The target is an XRE family transcriptional regulator from Polyangium. Its binding site spans helices and neighbouring loops, and the binder is an antibody Fv with a heavy and a light chain.

Target sequence: MSEHDQDHDKTPDSLPPVLSTEQADRVRRALAPVVASRGLWQMADAIGYAPMYVQAFLRGQLACTLHFATCVAHALDVDLDALVRGGGP

Starting design: VH: QVQLVQSGAEVKKPGASVKVSCKGSGYTFTDLTIHWVRQAPGQRLEWIGEIWFDFRVTKYNQKFKGRVTLTVDISASTAYMELSSLRSEDTAVYYCARFGVRSRRGDYKQIWGQGTLVTVSS VL: DVVMTQSPLSLPVTPGEPASISCRSSQSLLNFYGDSFLNWYLQKPGQSPQLLIYGVSRRASGVPDRFSGSGSGTDFTLKISRVEAEDVGVYYCMQLLHVPYTFGQGTKVEIK

The predicted pose of the binder on its target:
Amino acid sequence: MSEHDQDHDKTPDSLPPVLSTEQADRVRRALAPVVASRGLWQMADAIGYAPMYVQAFLRGQLACTLHFATCVAHALDVDLDALVRGGGP
Amino acid sequence: QVQLVQSGAEVKKPGASVKVSCKGSGYTFTDLTIHWVRQAPGQRLEWIGEIWFDFRVTKYNQKFKGRVTLTVDISASTAYMELSSLRSEDTAVYYCARFGVRSRRGDYKQIWGQGTLVTVSS
Amino acid sequence: DVVMTQSPLSLPVTPGEPASISCRSSQSLLNFYGDSFLNWYLQKPGQSPQLLIYGVSRRASGVPDRFSGSGSGTDFTLKISRVEAEDVGVYYCMQLLHVPYTFGQGTKVEIK
Repeated sequence: MSEHDQDHDKTPDSLPPVLSTEQADRVRRALAPVVASRGLWQMADAIGYAPMYVQAFLRGQLACTLHFATCVAHALDVDLDALVRGGGP
Repeated sequence: QVQLVQSGAEVKKPGASVKVSCKGSGYTFTDLTIHWVRQAPGQRLEWIGEIWFDFRVTKYNQKFKGRVTLTVDISASTAYMELSSLRSEDTAVYYCARFGVRSRRGDYKQIWGQGTLVTVSS
Repeated sequence: DVVMTQSPLSLPVTPGEPASISCRSSQSLLNFYGDSFLNWYLQKPGQSPQLLIYGVSRRASGVPDRFSGSGSGTDFTLKISRVEAEDVGVYYCMQLLHVPYTFGQGTKVEIK
């Protein structure tokens, strides 16, 4: 029996990996002031995500995927680990 | 040409329901939103709602309060809009539109289905 | 709901000449960060809508540079610097800040 048959009775969850709520909040806190100073559209272009996606994330309406956090770290020119964890507990 | 293929035209009586499908090509339906928009004959475009594919978050136009349901089937790369308690003013062409949420160079692409005519006649 | 008002509703044009379409919103389309959420679409005869401009002034991929958008807050303009025969159809502005998202009435552009 394939994985497809088992997952078919429950909508297969192909959602991308997401960060913890705490990590998502760290990304949100780091990103929000830069968006406020540089503008949503400019930062969305730098992140590589649509402005409506970035705004929904900043409003807390979306979880933070690993891919999105990676793109934010790149756009802010910071290390991903520093962005999501700050290097310590 | 065609990246979103919608189900065929429907003729319904008042009070019935209709379920329009919107099938995407490609192996991934993640990282996008599906919007539903209708256009009654000779009228402006009217937004029905959206579903955020990655998170299954929905938003609806309150005009359709309780009558519209948006869903997705990830394994079939298909989005659905179901509209119940149909009225004659629901006669329209119904479009699905995929708004990509990722861009490598700031490019922003939208893909629209071909439209599905729903006719509600008494 | 935010009411979007386009002017003119009918715009006969001569090929090679400029065209301008106005769109006003009943509420500001500026978000908290000062960015406006306004798109322009073209619906050619018998076709689905296609995105021309997003975020007021940003051309969608493949859209010729004769199309430009401007404006902020409540007043927006789409300009076609030199109209071509393929530009005929109905142009819509759409606001994407306030749910429900809403469209203008449309501006029918046709060759005279």

At the outset, the heavy chain covers target Tyr53, Leu62 and the loop from Gly48 to Ala50, while the light chain meets target Leu40, Trp41, Met52 and Gln55. Numbering runs sequentially along each chain, with no antibody scheme. Each design is compared with its parent, the best design so far. All structures and outcomes here are computed predictions, and none comes from an assay.

## Design 1: Arginines to glutamines

Problem: What happens with heavy R56Q+R102Q?

Solution: The design underperforms the parent in silico and is dropped. Heavy Arg56 has no stable partner, but heavy Arg102 in CDR-H3 lies against target Tyr49 and His67. Shortening that side chain may be the cost, though the mutations are not separated and the design cannot be placed reliably on the target.

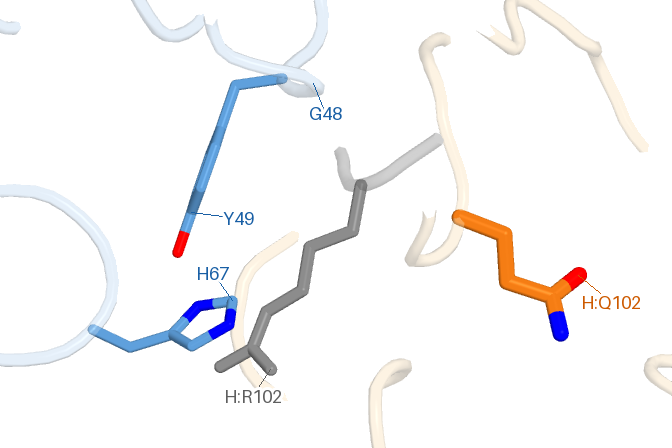
Heavy R102Q is shown with the old side chain gray, the new one orange, and target Gly48, Tyr49 and His67 blue. Only one of the repeated predictions is pictured each time, with dashes for its possible hydrogen bonds; only those that persist from model to model count as bonds in the text.

## Design 2: Rings on both chains

Problem: How does heavy K59F with light D35Y+G55Y fare?

Solution: A weaker binder is expected, so the parent stays. In the parent, heavy Lys59 hydrogen-bonds to target Gln61, light Asp35 bonds to the backbone of target Leu40, and light Gly55 grazes target Trp41. The rings may sacrifice polar contacts and crowd the site, but no dependable structure confirms this.

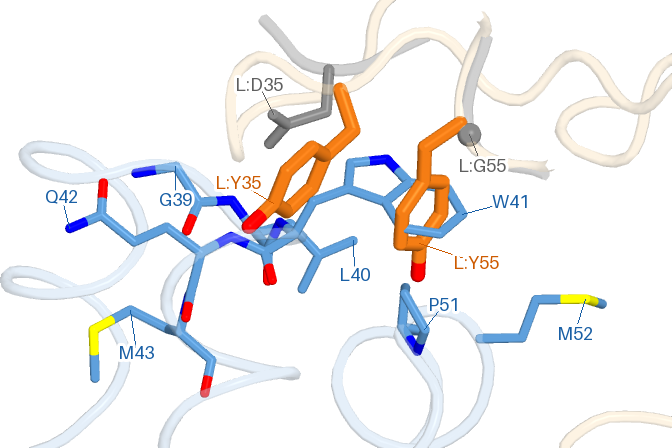
Light D35Y+G55Y is laid onto the parent's pose near target Leu40, Trp41 and Met52.

## Design 3: Glutamine and valine

Problem: What follows from heavy F55Q+S103V?

Solution: This design outperforms the parent in silico and replaces it. Heavy Phe55 in CDR-H2 rests on target Tyr53, Leu62, Ala63 and Thr65. Glutamine keeps the packing on target Leu62 and Ala63, and its amide hydrogen-bonds to Tyr53 and the Ala63 backbone.

Heavy Val103 loses the backbone bond that serine makes with target Gly48, while heavy Asp54 gains a hydrogen bond to target Tyr53 and the heavy Gly106 backbone gains one to target Asp45. A better polar fit is plausible, but neither mutation can take the credit alone.

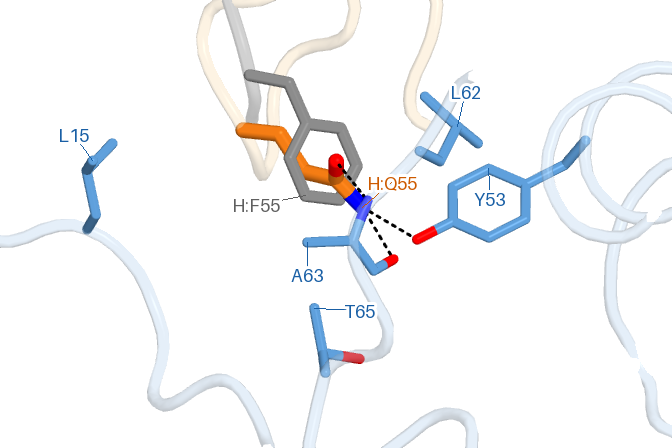
Heavy F55Q appears beside target Tyr53, Leu62, Ala63 and Thr65.

## Design 4: Phenylalanines near target Trp41

Problem: Does light Y54F+R58F make a difference?

Solution: Predicted binding is about the same, and the parent is kept. Both positions press against target Trp41 before and after, suggesting that this contact needs neither hydroxyl nor charge. Light Phe58 also reaches target Gln42. The pose shifts, bringing heavy Ile74 onto target Pro12 but taking light Leu96 off target Met52, so gains and losses may cancel.

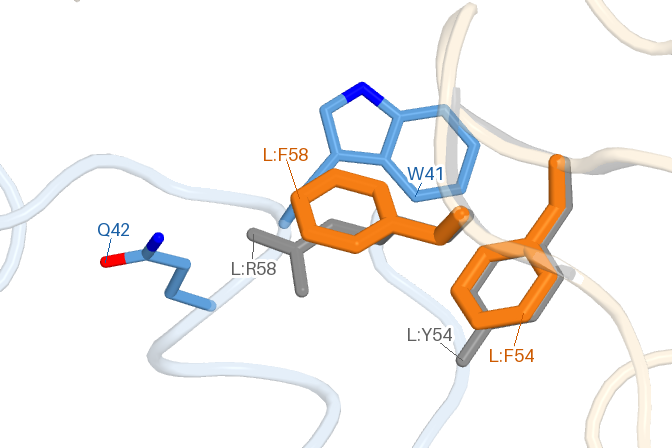
Light Y54F+R58F is shown by target Trp41 and Gln42, with the parent laid onto the new pose.

## Design 5: CDR-H2 and CDR-L1

Problem: What comes of heavy Q55Y+V57H with light Y33V?

Solution: It underperforms badly in silico and is set aside. Heavy Gln55 gives up its amide, heavy Val57 only brushes target Gln61, and light Tyr33 loses the ring that covers target Val35, Ala36 and Leu58. Valine may be too short for that hydrophobic patch, but without a trustworthy pose the blame cannot be divided.

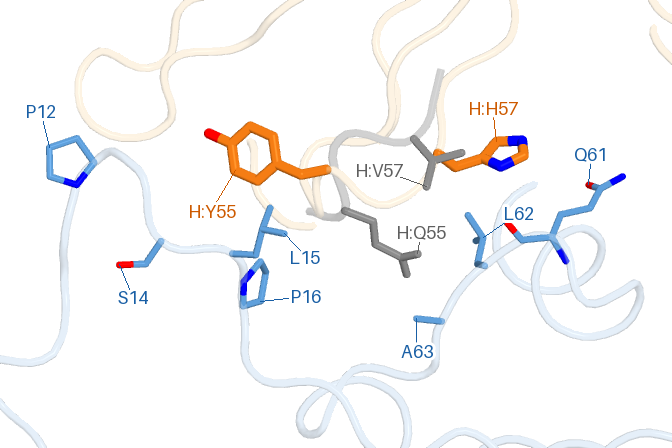
Heavy Q55Y+V57H is laid onto the parent's pose near target Gln61, Leu62 and Ala63.

## Design 6: Charges to leucines

Problem: How does heavy R102L with light D35L compare?

Solution: It is expected to be a far weaker binder, and the parent stands. In this parent, heavy Arg102 forms a salt bridge with target Asp45 and bonds to its backbone, while light Asp35 only skims target Leu40 and Trp41. A leucine side chain cannot make the arginine's bonds, a possible cause, although the new arrangement is uncertain.

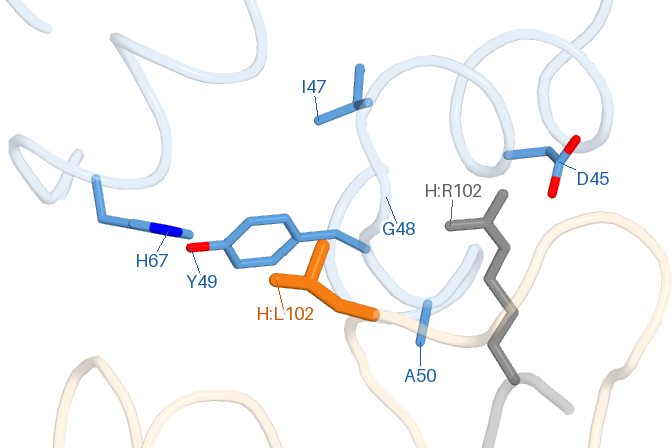
Heavy R102L is laid onto the parent's pose near target Asp45, Tyr49 and His67.

## Design 7: Serine and aspartate

Problem: What about heavy R102S with light F37D?

Solution: The pair underperforms in silico and is not kept. No reliable complex emerges. Serine is probably too short to reach target Asp45 as heavy Arg102 does, and aspartate puts a charge where light Phe37 leans on target Leu40 and Gln55. Either could matter.

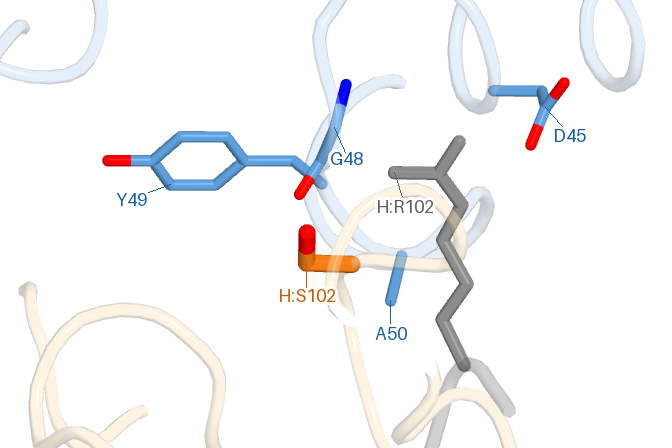
Heavy R102S is laid onto the parent's pose by target Asp45, Gly48, Tyr49 and Ala50.

## Design 8: CDR-H1 and CDR-H2

Problem: Where does heavy F29S+D54R+V57G lead?

Solution: Much weaker binding is expected, so the parent remains. Heavy Phe29 contacts target His67, and heavy Asp54 sits against target Pro16 while hydrogen-bonding to Tyr53. A long, positive arginine may fit poorly there, and glycine at heavy 57 may loosen the loop. The modelled pose is too uncertain to check either idea.

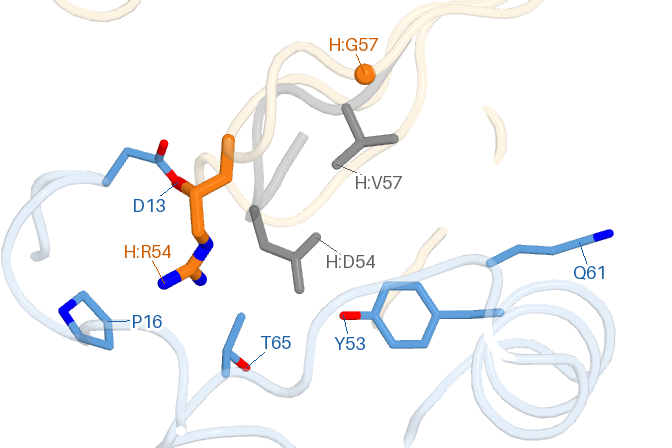
Heavy D54R+V57G appears with target Pro16, Tyr53 and Gln61.

## Design 9: Less polar side chains

Problem: What is the effect of heavy Q55Y+R56M+Y108F?

Solution: The design underperforms by a wide margin in silico and is discarded. In the parent, heavy Arg56 touches target Leu15 and heavy Tyr108 touches target Pro51; their replacements cannot be located with confidence. Tyrosine at heavy 55 is shared with design 5, which makes it suspect, though neither design isolates it.

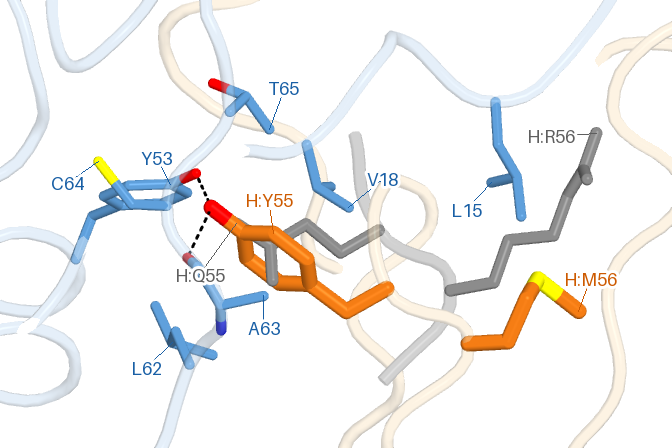
Heavy Q55Y+R56M is shown among target Leu15, Tyr53, Leu62 and Ala63.

## Design 10: Glycine to tryptophan

Problem: How does the interface respond to light G55W?

Solution: The design performs on a par with the parent in silico and is not carried forward. Light Gly55 scarcely reaches target Trp41, whereas tryptophan lies against both Trp41 and Pro51. Heavy Phe29 and Leu32 also meet target Tyr49. There seems to be room for a ring, but the contacts do not explain why it brings no gain.

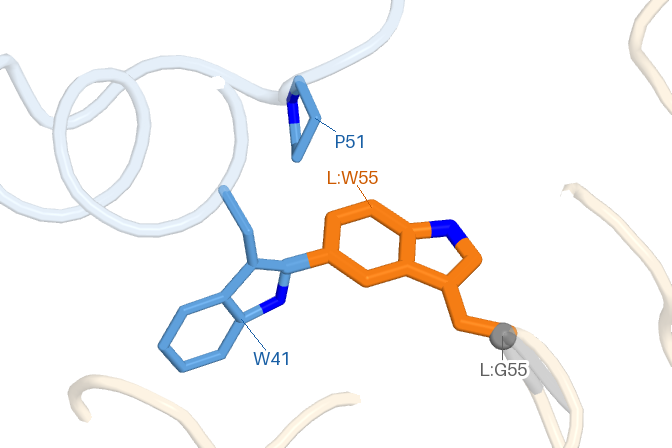
Light G55W is shown by target Trp41 and Pro51, with the parent laid onto the new pose.

## Design 11: An acid in CDR-L1

Problem: What does light F32E do?

Solution: It is expected to give a stronger binder, and this design becomes the parent. Light Phe32 has no lasting contact with the target, while glutamate forms a salt bridge with target Arg59. Since the mutation stands alone, that charge pairing is the likely reason.

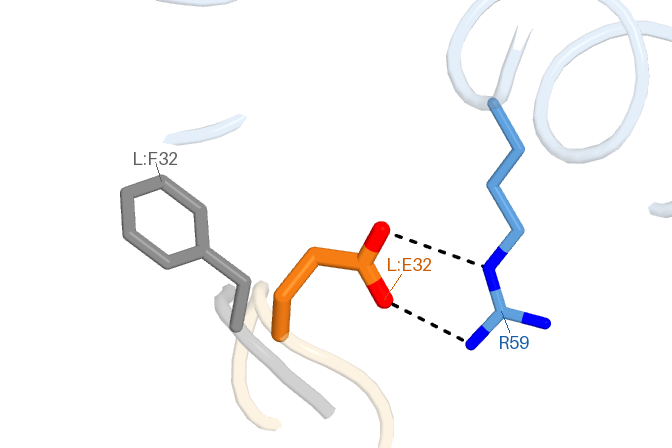
Light F32E appears beside target Arg59.

## Design 12: A shorter amide

Problem: Does heavy Q55N change the picture?

Solution: Expected binding hardly moves, and glutamine stays. Asparagine, one methylene shorter, loses the hydrogen bonds to target Tyr53 and Ala63 and only brushes that surface. Those bonds therefore seem dispensable here, which cautions against using them to explain design 3.

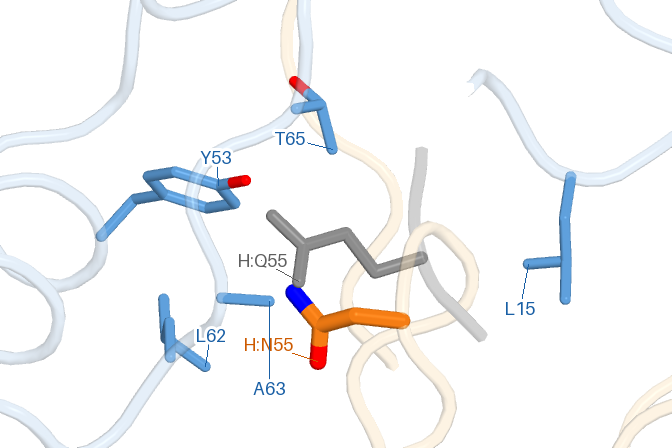
Heavy Q55N is shown near target Leu15, Tyr53, Leu62 and Ala63.

## Design 13: An acid in CDR-L3

Problem: How does light L97E fare?

Solution: It outperforms the parent in silico and is carried forward. Light Leu97 lies at the fringe of target Gln55 and Arg59, and glutamate now joins light Glu32 in pairing with that arginine. Light Tyr33 moves from target Ala36 to Leu40, and heavy Ile74 meets target Ser14 and Leu15. The gains apparently outweigh the hydrogen bonds lost between light Asn31 and target Gln55, and between light Asp35 and the target Leu40 backbone.

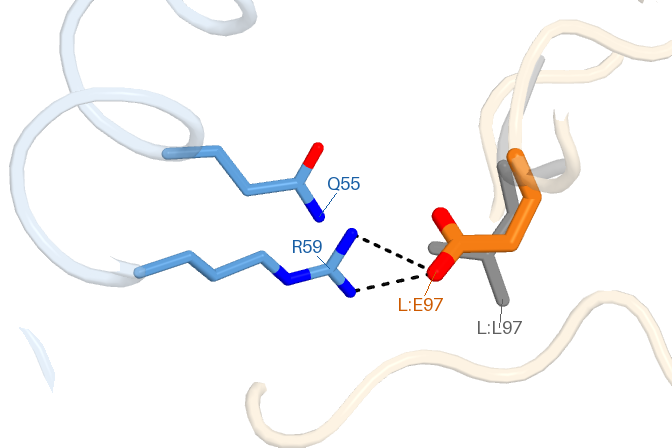
Light L97E appears with target Gln55 and Arg59.

## Design 14: CDR-H2 and CDR-H3

Problem: What results from heavy W52I+D54Y+G100P?

Solution: A stronger binder is expected, and it takes over as parent. Heavy Trp52 covers target Tyr53, Ala56 and Leu62; isoleucine retains only Leu62. At heavy 54, tyrosine gives up aspartate's bond to target Tyr53 and spans target Pro12 and Pro16, whose rings suit an aromatic partner. Heavy Pro100 just grazes target Ala50, where glycine has no stable contact, but may stiffen CDR-H3.

The pose shifts: heavy Val101 settles against target Tyr49 and Tyr53 and pairs backbones with Ala50, while heavy Arg102 loses its bond to the target Asp45 backbone. The credit belongs to the combination.

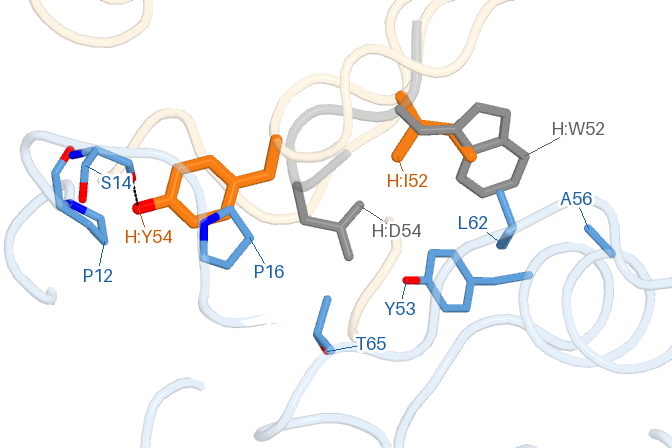
Heavy W52I+D54Y is shown among target Pro12, Pro16, Tyr53 and Leu62.

## Design 15: An amide in CDR-H1

Problem: What happens with heavy F29Q?

Solution: The design roughly matches the parent in silico and is not adopted. Heavy Phe29 now makes only glancing contact with target Thr11, and glutamine finds no regular partner, so the position looks peripheral. Heavy Tyr54 slips off target Pro12 without evident cost.

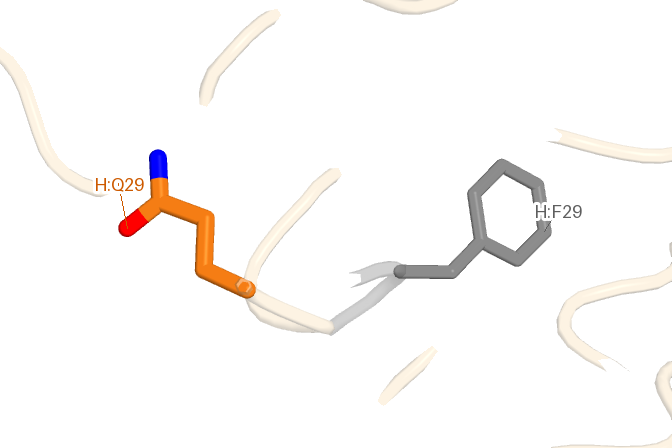
Heavy F29Q is shown with the parent laid onto the new pose and no target residue close enough to draw.

## Design 16: A larger ring in CDR-H3

Problem: How does heavy Y108W compare?

Solution: Binding is predicted to be much the same, so the parent is retained. Heavy Tyr108 has no persistent contact in this parent, whereas tryptophan reaches target Ala50 and Pro51. Heavy Tyr54 again leaves target Pro12, but that loss appears harmless in design 15, so the added packing probably contributes little.

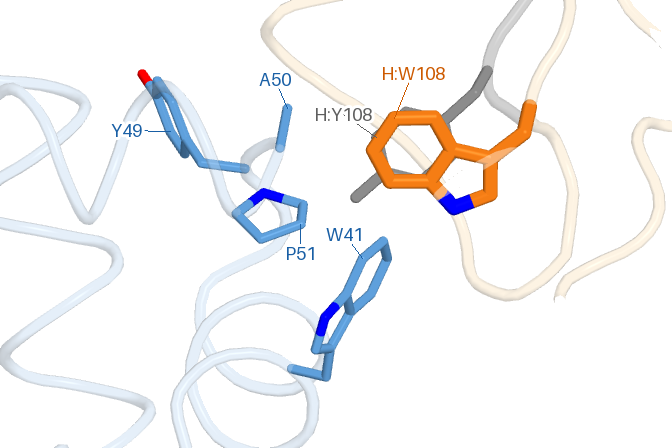
Heavy Y108W appears near target Trp41, Tyr49, Ala50 and Pro51.

## What the target wants

The overall best is design 14, which far outperforms the start in silico and has a confidently predicted interface. It carries heavy W52I+D54Y+F55Q+G100P+S103V and light F32E+L97E.

Final design: VH: QVQLVQSGAEVKKPGASVKVSCKGSGYTFTDLTIHWVRQAPGQRLEWIGEIIFYQRVTKYNQKFKGRVTLTVDISASTAYMELSSLRSEDTAVYYCARFPVRVRRGDYKQIWGQGTLVTVSS VL: DVVMTQSPLSLPVTPGEPASISCRSSQSLLNEYGDSFLNWYLQKPGQSPQLLIYGVSRRASGVPDRFSGSGSGTDFTLKISRVEAEDVGVYYCMQLEHVPYTFGQGTKVEIK

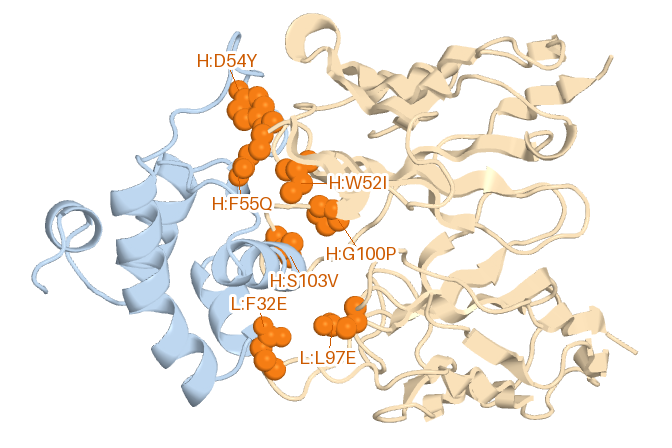
The whole final complex is shown with the target pale blue, the binder pale orange and the side chains that differ from the start as orange spheres.

The predictions most clearly favor glutamates at light 32 and 97, each beneficial as a single mutation and each paired with target Arg59. Beside them, light Tyr33, Phe37, Tyr54, Leu96 and Tyr101 supply aromatic and aliphatic cover for target Val35, Leu40, Trp41 and Met52.

On the heavy chain, they favor Ile52, Tyr54 and Pro100 as a set, with an amide, glutamine or asparagine, at 55. Heavy Val101 and Val103 pair backbones with target Ala50 and Gly48, heavy Lys59 bonds to target Gln61, and heavy Arg102 lies along target Tyr49 and His67.

The predictions argue against replacing heavy Arg102, placing tyrosine at heavy 55 or arginine at heavy 54, and stripping the rings from light 33 or 37, though each warning rests on combined mutations. Extra bulk at light 55 or heavy 108 is tolerated without predicted gain. Overall, they favor keeping the hydrophobic cover intact and matching the target's charge beside it.